# Reading a minibinder's interface with AlkB

A tyrosine sits in a loop just past the end of a strand, the only one at a site otherwise rich in lysines and nonpolar side chains. It belongs to our target, the alpha-ketoglutarate-dependent dioxygenase AlkB from a Crocinitomicaceae bacterium.

Target sequence: MIVMSSIIFYGCEIEVYKSFFSEEYSDMLFNLLKSETEWAQNEIVIFGKKYKIPRLNEWYGSVNMNYSNINFAAKPLTKTLNQVRKNIEKETSSHYNSVLMNLYRNGKDSMGWHSDDENIYNPKAPIASLSLGGSRLMKFKKKTKKGLGKKTLELRLNSGDLIIMKHPTQEMLKHSIPKSSTDIEERINLTFRSVIEKQDAFKTKY

Starting minibinder, 79 residues: MEIIIGRRRIDEEELNRIIRRVIPDLRLRTDDDDDDDDDDDDDILTLRISKDGGEWFYVIFGPSPGDYRAREFRAPRRR

Backbone model:
Amino acid sequence: MIVMSSIIFYGCEIEVYKSFFSEEYSDMLFNLLKSETEWAQNEIVIFGKKYKIPRLNEWYGSVNMNYSNINFAAKPLTKTLNQVRKNIEKETSSHYNSVLMNLYRNGKDSMGWHSDDENIYNPKAPIASLSLGGSRLMKFKKKTKKGLGKKTLELRLNSGDLIIMKHPTQEMLKHSIPKSSTDIEERINLTFRSVIEKQDAFKTKY
Amino acid sequence: MEIIIGRRRIDEEELNRIIRRVIPDLRLRTDDDDDDDDDDDDDILTLRISKDGGEWFYVIFGPSPGDYRAREFRAPRRR
Repeated sequence: MIVMSSIIFYGCEIEVYKSFFSEEYSDMLFNLLKSETEWAQNEIVIFGKKYKIPRLNEWYGSVNMNYSNINFAAKPLTKTLNQVRKNIEKETSSHYNSVLMNLYRNGKDSMGWHSDDENIYNPKAPIASLSLGGSRLMKFKKKTKKGLGKKTLELRLNSGDLIIMKHPTQEMLKHSIPKSSTDIEERINLTFRSVIEKQDAFKTKY
Repeated sequence: MEIIIGRRRIDEEELNRIIRRVIPDLRLRTDDDDDDDDDDDDDILTLRISKDGGEWFYVIFGPSPGDYRAREFRAPRRR
């Protein structure tokens, strides 16, 4: 039985589906995706020094993605990723056309405070985040004039958990996956988004 | 579960006990407790659970850790 809850934090709705996929299916997906993905570790330049991003990733979609001076060439979604996408779309009545996969190899891998607000994304569309493998803590904070608010919403994400971040979460909040000394198992995250495809306005035929 | 009138102030530990009854993997924390510039709203967090036959709401107000109030109610507008 899938249990859905809604969290409304500073007016931003986040739907939580604990065990959206069963443990058995989640384990199968984790192993399959880990083995079939050509994981990359990208580098960024800060003040003239190179730093490896503390996680591995791969991008799937029809549009290249640029993030922090890193160009991610688009790859077509695999049959596995399409099946997962369709299952999520059916349950959440949404549409996604891209997936960013992140592999956290251990607790030293992390993701800093950010919003998924790049110009390529449809700002009104929801974002789906599926967790597989090891558990990790996800944190949310409100954006303020001074930076980030003092209240932190913390959500532990276990294998098979799905969250749906509704508009305007990416405008109003930042989120992170902090380093951990206790959550050390490998974790794969699938982040499904709706990218804006540059389509000509589809003129009705005569 | 009964509607609780939010006259009693609760601390962050008790607040999180209530939150975890609704969503076990969820917690609210406050970094430092004496700067309230961004707390114009009393309604910081609402939790909603959809279950067979009804919806249950937990609404948390308050700008600081020592001044939270919580209301817990069933949504009687559903039958």

Nothing here is measured in a laboratory: every structure and outcome is a computed prediction.

The binder's first strand pairs with the target's strand around Glu154, and its second with the strand around target Ile8, which leads toward that tyrosine, Tyr10. Each design changes binder residues in the parent sequence, meaning the best so far, and is compared with it.

## 1. Thr30 and Pro63

Q: Binder Thr30, on the first strand, hydrogen-bonds to target Lys151, while Pro63 has no steady target contact. What follows from Thr30 to Asp with Pro63 to Ile?

A: Predicted binding is about the same, so the parent stays. Asp30 packs against Lys151 and forms a salt bridge, perhaps just trading one polar contact for another. Ile63 makes no lasting contact.

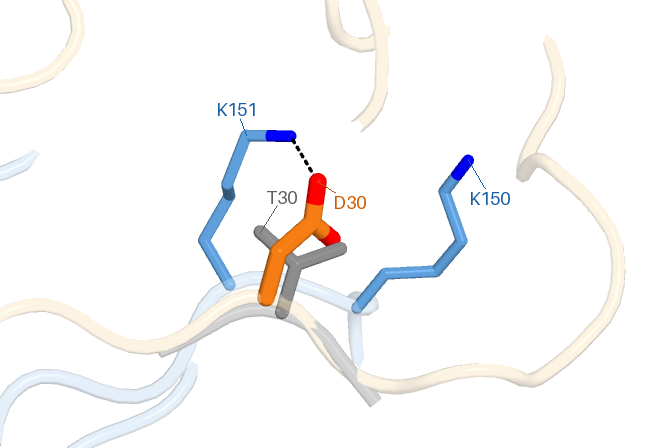
Thr30 to Asp beside target Lys150 and Lys151, with the old side chain gray, the new one orange and target residues blue. Only one of the repeated predictions is pictured each time, with dashes for its possible hydrogen bonds; the text follows the consensus of the predictions, so the two can differ.

## 2. Asp35 and Leu45

Q: Binder Asp35, in a loop, grazes target Lys150, and second-strand Leu45 rests on target Phe9 and Leu153. How do Asp35 to Tyr and Leu45 to Ile fare?

A: The calculation shows no real preference. Ile45 keeps Phe9 but loses Leu153, and Tyr35 finds no steady partner. Binder Ile44 also loses its backbone bond to target Tyr10, so this edge seems to tolerate some loosening.

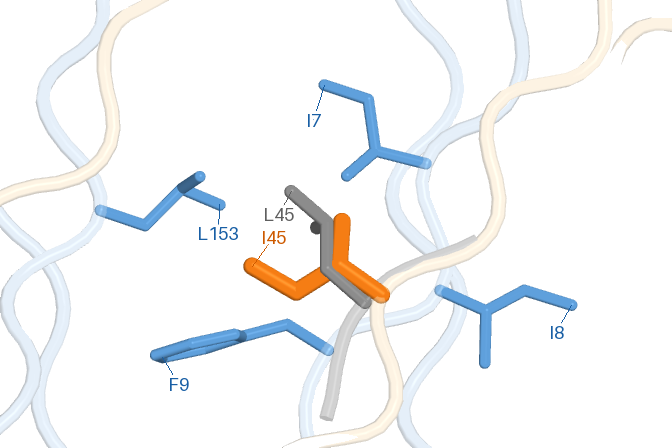
Leu45 to Ile with target Ile7, Ile8, Phe9 and Leu153.

## 3. Asp25, Ile44 and Thr46

Q: Binder Asp25, in a loop, salt-bridges target Lys18, bonds to Arg156 and Asn158, and lies near the like-charged Asp161. Binder Ile44 packs on target Phe9, Tyr10 and Lys151, and Thr46 pairs with target Ile8. What about Asp25 to Gly, Ile44 to Val and Thr46 to Met?

A: The prediction hardly moves. Gly25 and Val44 keep only backbone bonds, to Arg156 and Tyr10 respectively, while Met46 preserves the Ile8 contacts. Relief of charge repulsion and a new bond from binder Pro24 to Lys18 may offset the losses.

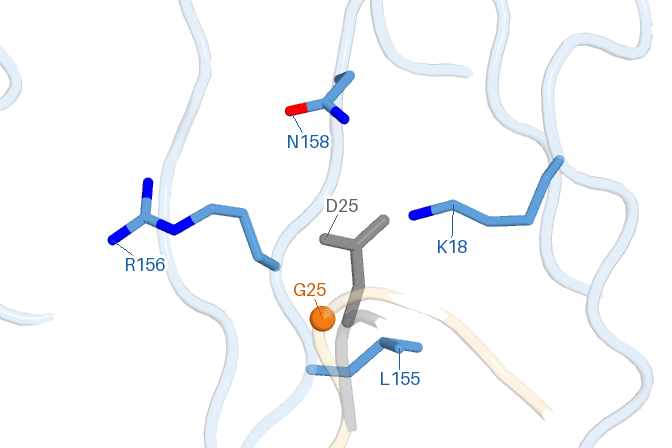
Asp25 to Gly with target Lys18, Leu155, Arg156 and Asn158.

## 4. Ile23 and Asp31

Q: In the binder's loops, Ile23 touches target Ser5 and Ile7, and Asp31 salt-bridges target Lys141 while lying against Lys150. What comes of Ile23 to Leu and Asp31 to Ser?

A: Predicted binding holds level. Leu23 keeps Ile7, and Ser31 keeps a backbone bond to Lys150. The salt bridge seems dispensable, perhaps because water competes for surface charges.

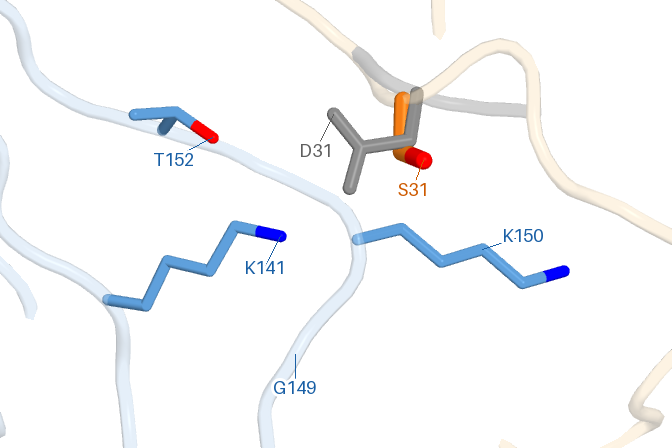
Asp31 to Ser with target Lys141, Gly149, Lys150 and Thr152.

## 5. Leu26 and Asp35

Q: Binder Leu26, on the first strand, sits against target Ile7, Leu153 and Leu155, while Asp35 brushes target Lys150. Where do Leu26 to Phe and Asp35 to Ser lead?

A: There is neither a predicted gain nor a loss. Phe26 keeps Ile7 and Leu153 but leaves Leu155, and Ser35 has no steady contact. The binder shifts position, possibly to accommodate the ring.

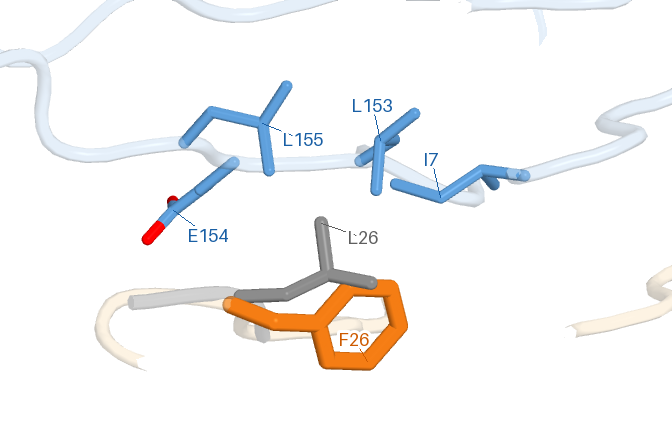
Leu26 to Phe with target Ile7, Leu153, Glu154 and Leu155.

## 6. Leu45 and Leu47

Q: On the binder's second strand, Leu45 covers target Phe9 and Leu153, and Leu47 covers target Ile7. What happens with Leu45 to Met and Leu47 to Pro?

A: The result is a large predicted loss, with no reliable bound arrangement. Proline lacks a backbone NH and distorts sheets, so it plausibly disrupts the pairing strand, although Met45 may contribute.

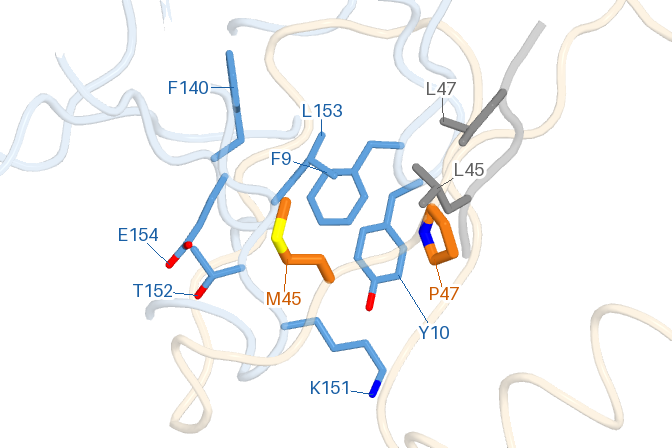
Leu45 to Met and Leu47 to Pro, laid onto the parent's pose, with target Phe9, Tyr10, Phe140 and Lys151 through Glu154.

## 7. Leu26 and Asp32

Q: Binder Leu26 contacts target Ile7, Leu153 and Leu155, whereas loop residue Asp32 has no steady partner. How do Leu26 to Tyr and Asp32 to Tyr compare?

A: This design is a poorer predicted binder. Tyr26 keeps the same neighbors and Tyr32 gains none, while binder Leu28 and Ile44 slip off target Leu153 and Phe9. Since Phe26 is tolerated with those same slips, the hydroxyl may suit this nonpolar patch badly, or Tyr32 may be responsible.

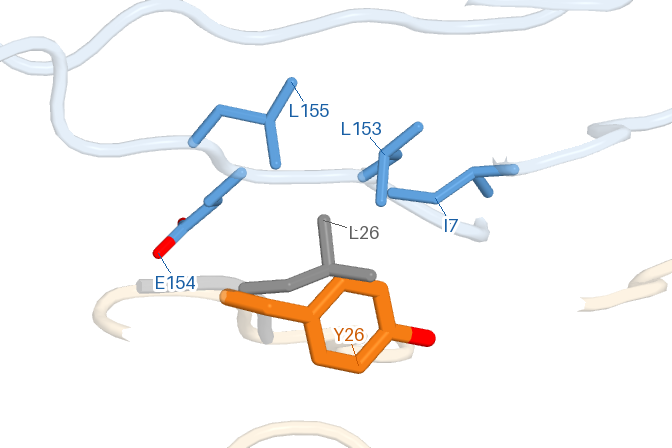
Leu26 to Tyr with target Ile7, Leu153, Glu154 and Leu155.

## 8. Ser50 and Asp52

Q: Binder Ser50, late in the second strand, just reaches target Met4, and Asp52 in the following loop has no steady contact. What do Ser50 to Pro and Asp52 to Pro bring?

A: They bring a predicted gain, and this becomes the parent sequence. Pro50 packs on Met4, while Pro52 makes no lasting contact. Lying beyond the residues that pair with the target, these prolines may stiffen the chain without breaking the shared sheet.

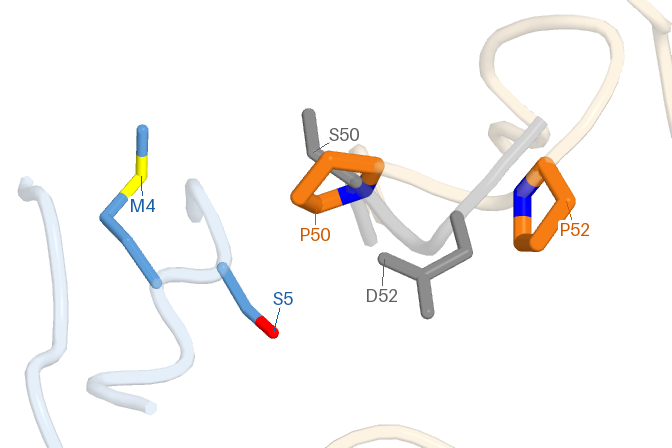
Ser50 to Pro and Asp52 to Pro with target Met4 and Ser5.

## 9. Asp25 and Tyr68

Q: Binder Asp25 engages target Lys18, Arg156 and Asn158, and Tyr68, on the fourth strand, hydrogen-bonds to target Lys151. What is the effect of Asp25 to Leu with Tyr68 to Glu?

A: The pair is strongly disfavored by the calculation, which finds no dependable placement. Design 3 tolerates losing the Asp25 side chain, so likelier causes are leucine's bulk among polar neighbors or the loss of the Tyr68 ring, which may support the fold.

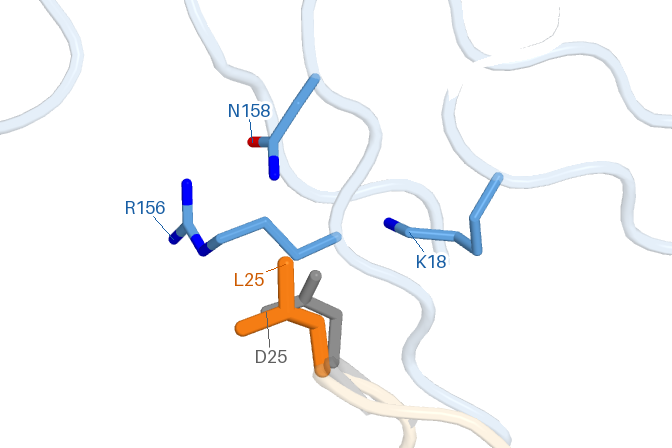
Asp25 to Leu with target Lys18, Arg156 and Asn158.

## 10. Asp36 and Arg78

Q: Both are in binder loops, with Asp36 skimming target Lys150 and Arg78 lacking a steady partner. What about Asp36 to Gly and Arg78 to Pro?

A: The design is a better predicted binder and becomes the parent sequence. Neither new residue holds on to the target, so the contacts do not explain the gain.

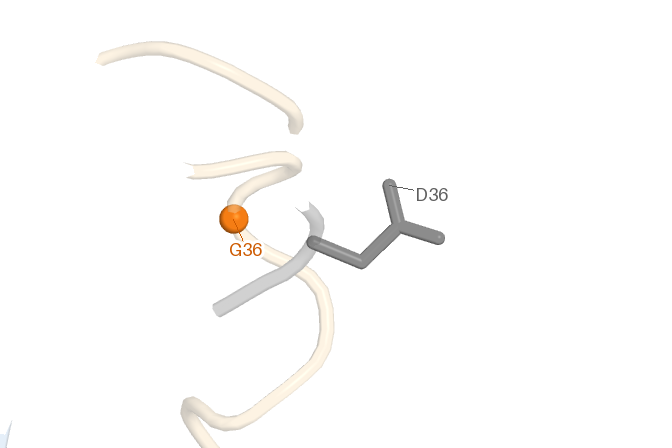
Asp36 to Gly, with no target residue near enough to draw.

## 11. Thr30 and Thr46

Q: Binder Thr30 hydrogen-bonds to target Lys151, and Thr46 both packs on target Ile8 and pairs with its backbone. How do Thr30 to Ser and Thr46 to Met turn out?

A: The calculation finds little difference, and the parent stays. Both replacements preserve those contacts, probably because serine retains a hydroxyl and methionine can lie along Ile8. Binder Asp33 adds a salt bridge to target Lys150, without evident benefit.

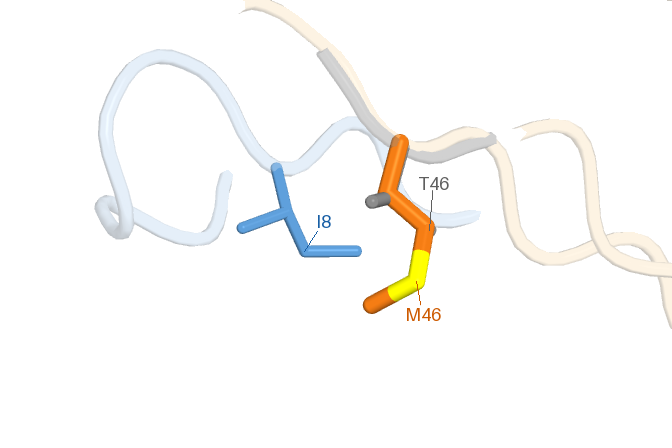
Thr46 to Met with target Ile8.

## 12. Arg27, Ile44 and Thr46

Q: Binder Arg27 pairs with the backbone of target Glu154, Ile44 touches target Phe9, Tyr10 and Lys151, and Thr46 lies on target Ile8. What follows from Arg27 to His, Ile44 to Val and Thr46 to Tyr?

A: A predicted loss follows. All the changed positions keep their contacts, and His27 adds packing on Glu154, but binder Arg29 stops packing there. Removing a positive charge beside that glutamate may cost something, though no change is isolated.

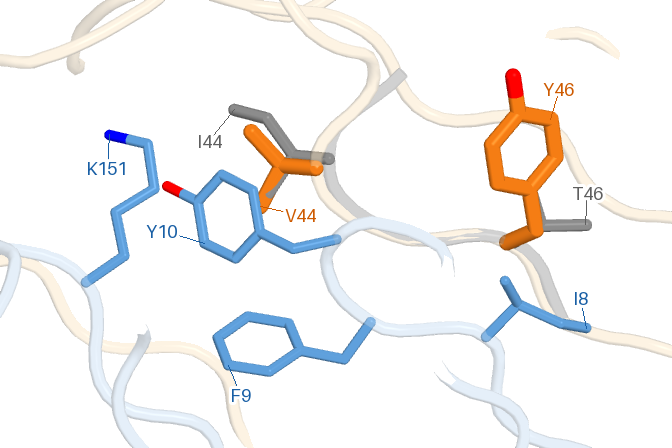
Ile44 to Val and Thr46 to Tyr with target Ile8, Phe9, Tyr10 and Lys151.

## 13. Arg29 and Leu47

Q: Binder Arg29 pairs with target Thr152 and both packs on and salt-bridges Glu154, while Leu47 rests on target Ile7. What do Arg29 to Gln and Leu47 to Met do?

A: The calculation disfavors them. Neutral Gln29 keeps only the backbone bond, and Met47 leaves Ile7 to graze target Ser6. Either the missing charge pair or the missing nonpolar contact could account for this.

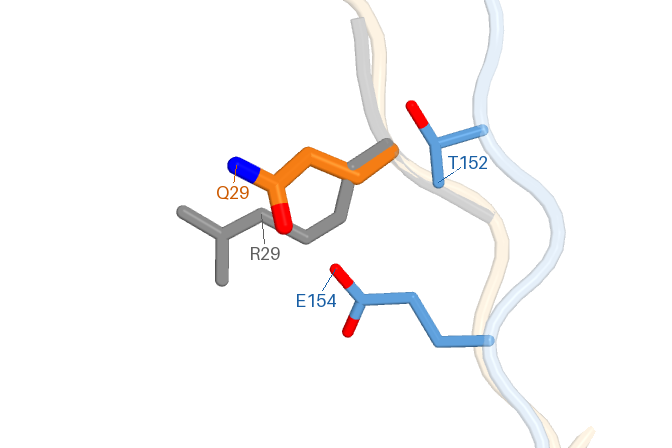
Arg29 to Gln with target Thr152 and Glu154.

## 14. Asp25, Thr46 and Gly62

Q: Binder Asp25 contacts target Lys18 and Arg156 near the like-charged Asp161, Thr46 lies on target Ile8, and third-strand Gly62 has no steady contact. What comes of Asp25 to Gly, Thr46 to Met and Gly62 to Val?

A: This is a predicted gain, giving a new parent sequence. Gly25 keeps the Arg156 backbone bond and Met46 keeps Ile8. Binder Pro24 now packs on and bonds to Lys18, and Ile23 reaches target Val16, although Ile44 releases Tyr10.

Glycine may let the loop settle closer, and Val62, without a target contact, may steady its own strand. Gly25 and Met46 bring no gain in design 3, so the accompanying changes probably matter.

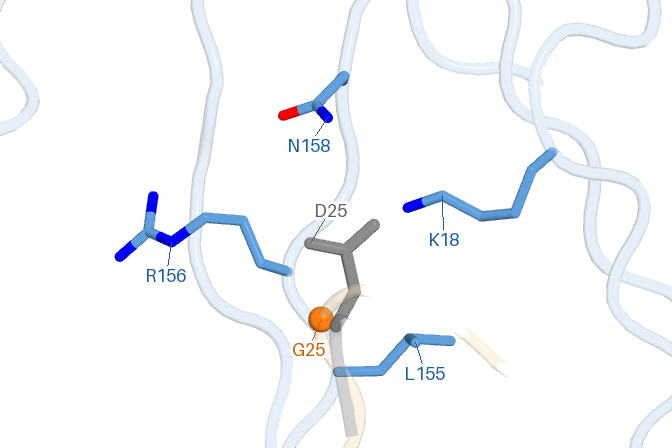
Asp25 to Gly with target Lys18, Leu155, Arg156 and Asn158.

## 15. Asp33 and Arg48

Q: Binder Asp33, in a loop, brushes target Lys150, and second-strand Arg48 pairs with target Ser6 and salt-bridges Glu13. How do Asp33 to Glu and Arg48 to Gln fare?

A: They make a poorer predicted binder. Gln48 keeps the pairing, adds a hydrogen bond to Ser6 and touches target Ile8, while Glu33 has no steady partner. The lost attraction to Glu13 may outweigh the additions.

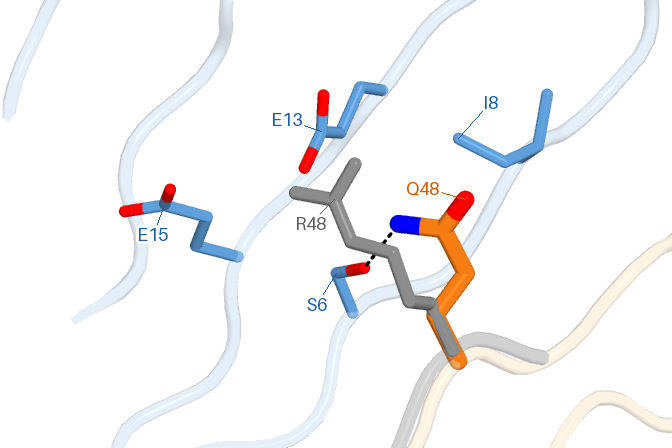
Arg48 to Gln with target Ser6, Ile8, Glu13 and Glu15.

## 16. Ile44, Ile49 and Lys51

Q: Binder Ile44 now only skims target Ile8 and Tyr10. Along the second strand, Ile49 grazes target Ser5 and Lys51 has no steady contact. What about Ile44 to Val, Ile49 to Val and Lys51 to His?

A: The outcome is a predicted loss. Val44 packs on target Phe9, Tyr10 and Lys151 and bonds to Tyr10, while the other positions engage as little as before. Elsewhere, binder Pro24, Asp43 and Leu45 stop packing on target Lys18, Tyr10 and Ile7, which may outweigh that local improvement.

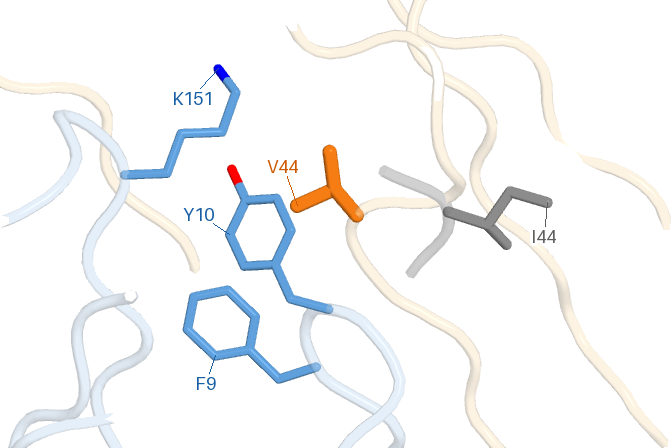
Ile44 to Val with target Phe9, Tyr10 and Lys151.

## 17. Arg7 and Gly54

Q: Neither binder Arg7, in a loop, nor Gly54, on the third strand, steadily touches the target. What results from Arg7 to Asp and Gly54 to Tyr?

A: The design is disfavored by the calculation. Neither replacement gains a contact, yet the same packing disappears as in designs 15 and 16. An indirect effect through the fold is possible, but the contacts identify no cause.

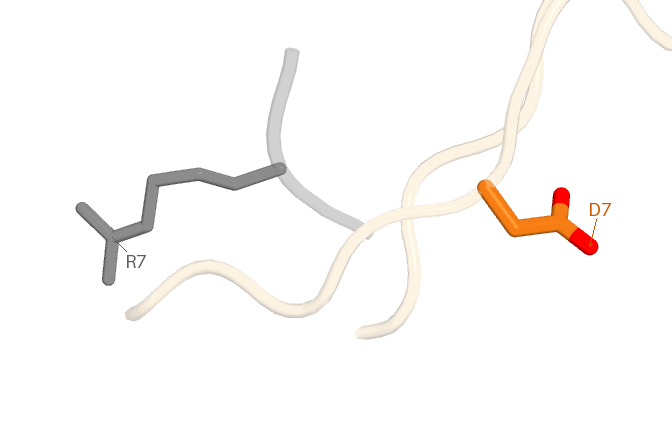
Arg7 to Asp, with the old binder laid onto the new pose and no target residue near enough to draw.

## The resulting binder

Design 14 is the best overall, a far better predicted binder than the start, with a confidently modelled interface. It carries Ser50 to Pro, Asp52 to Pro, Asp36 to Gly, Arg78 to Pro, Asp25 to Gly, Thr46 to Met and Gly62 to Val.

Final sequence: MEIIIGRRRIDEEELNRIIRRVIPGLRLRTDDDDDGDDDDDDDILMLRIPKPGGEWFYVIFVPSPGDYRAREFRAPRPR

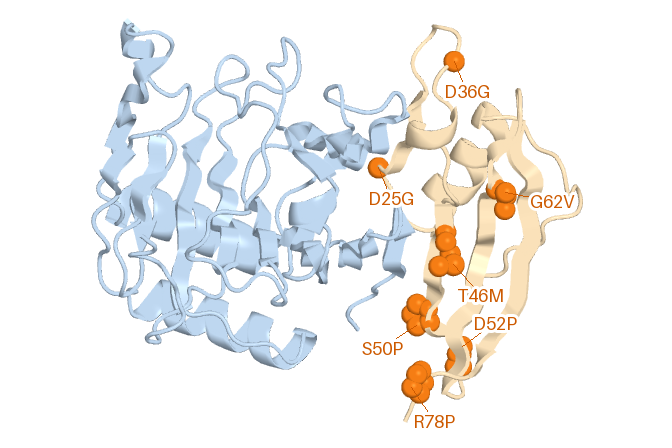
The final complex, with the target pale blue, the binder pale orange and side chains that differ from the start as orange spheres.

## What this target wants

The predictions favor backbone pairing along both target strands: binder positions 25, 27, 29 and 31 with target Arg156, Glu154, Thr152 and Lys150, and binder 46 and 48 with target Ile8 and Ser6. Between them, nonpolar side chains at binder 23, 26, 45 and 47 cover the patch of target Ile7, Phe9, Leu153 and Leu155.

Around that core, the calculation favors keeping binder Arg29 and Arg48 opposite target Glu154 and Glu13, and Tyr68 by target Lys151. It accepts glycine at 25, threonine or methionine at 46 and small polar residues at 30 and 31, and the favored designs place Pro50 against target Met4.

The predictions argue against proline within the paired strand, neutralizing the interface arginines, leucine at 25 together with glutamate at 68, and tyrosine at 26. Every design combines changes, so each caution about a single residue remains an inference.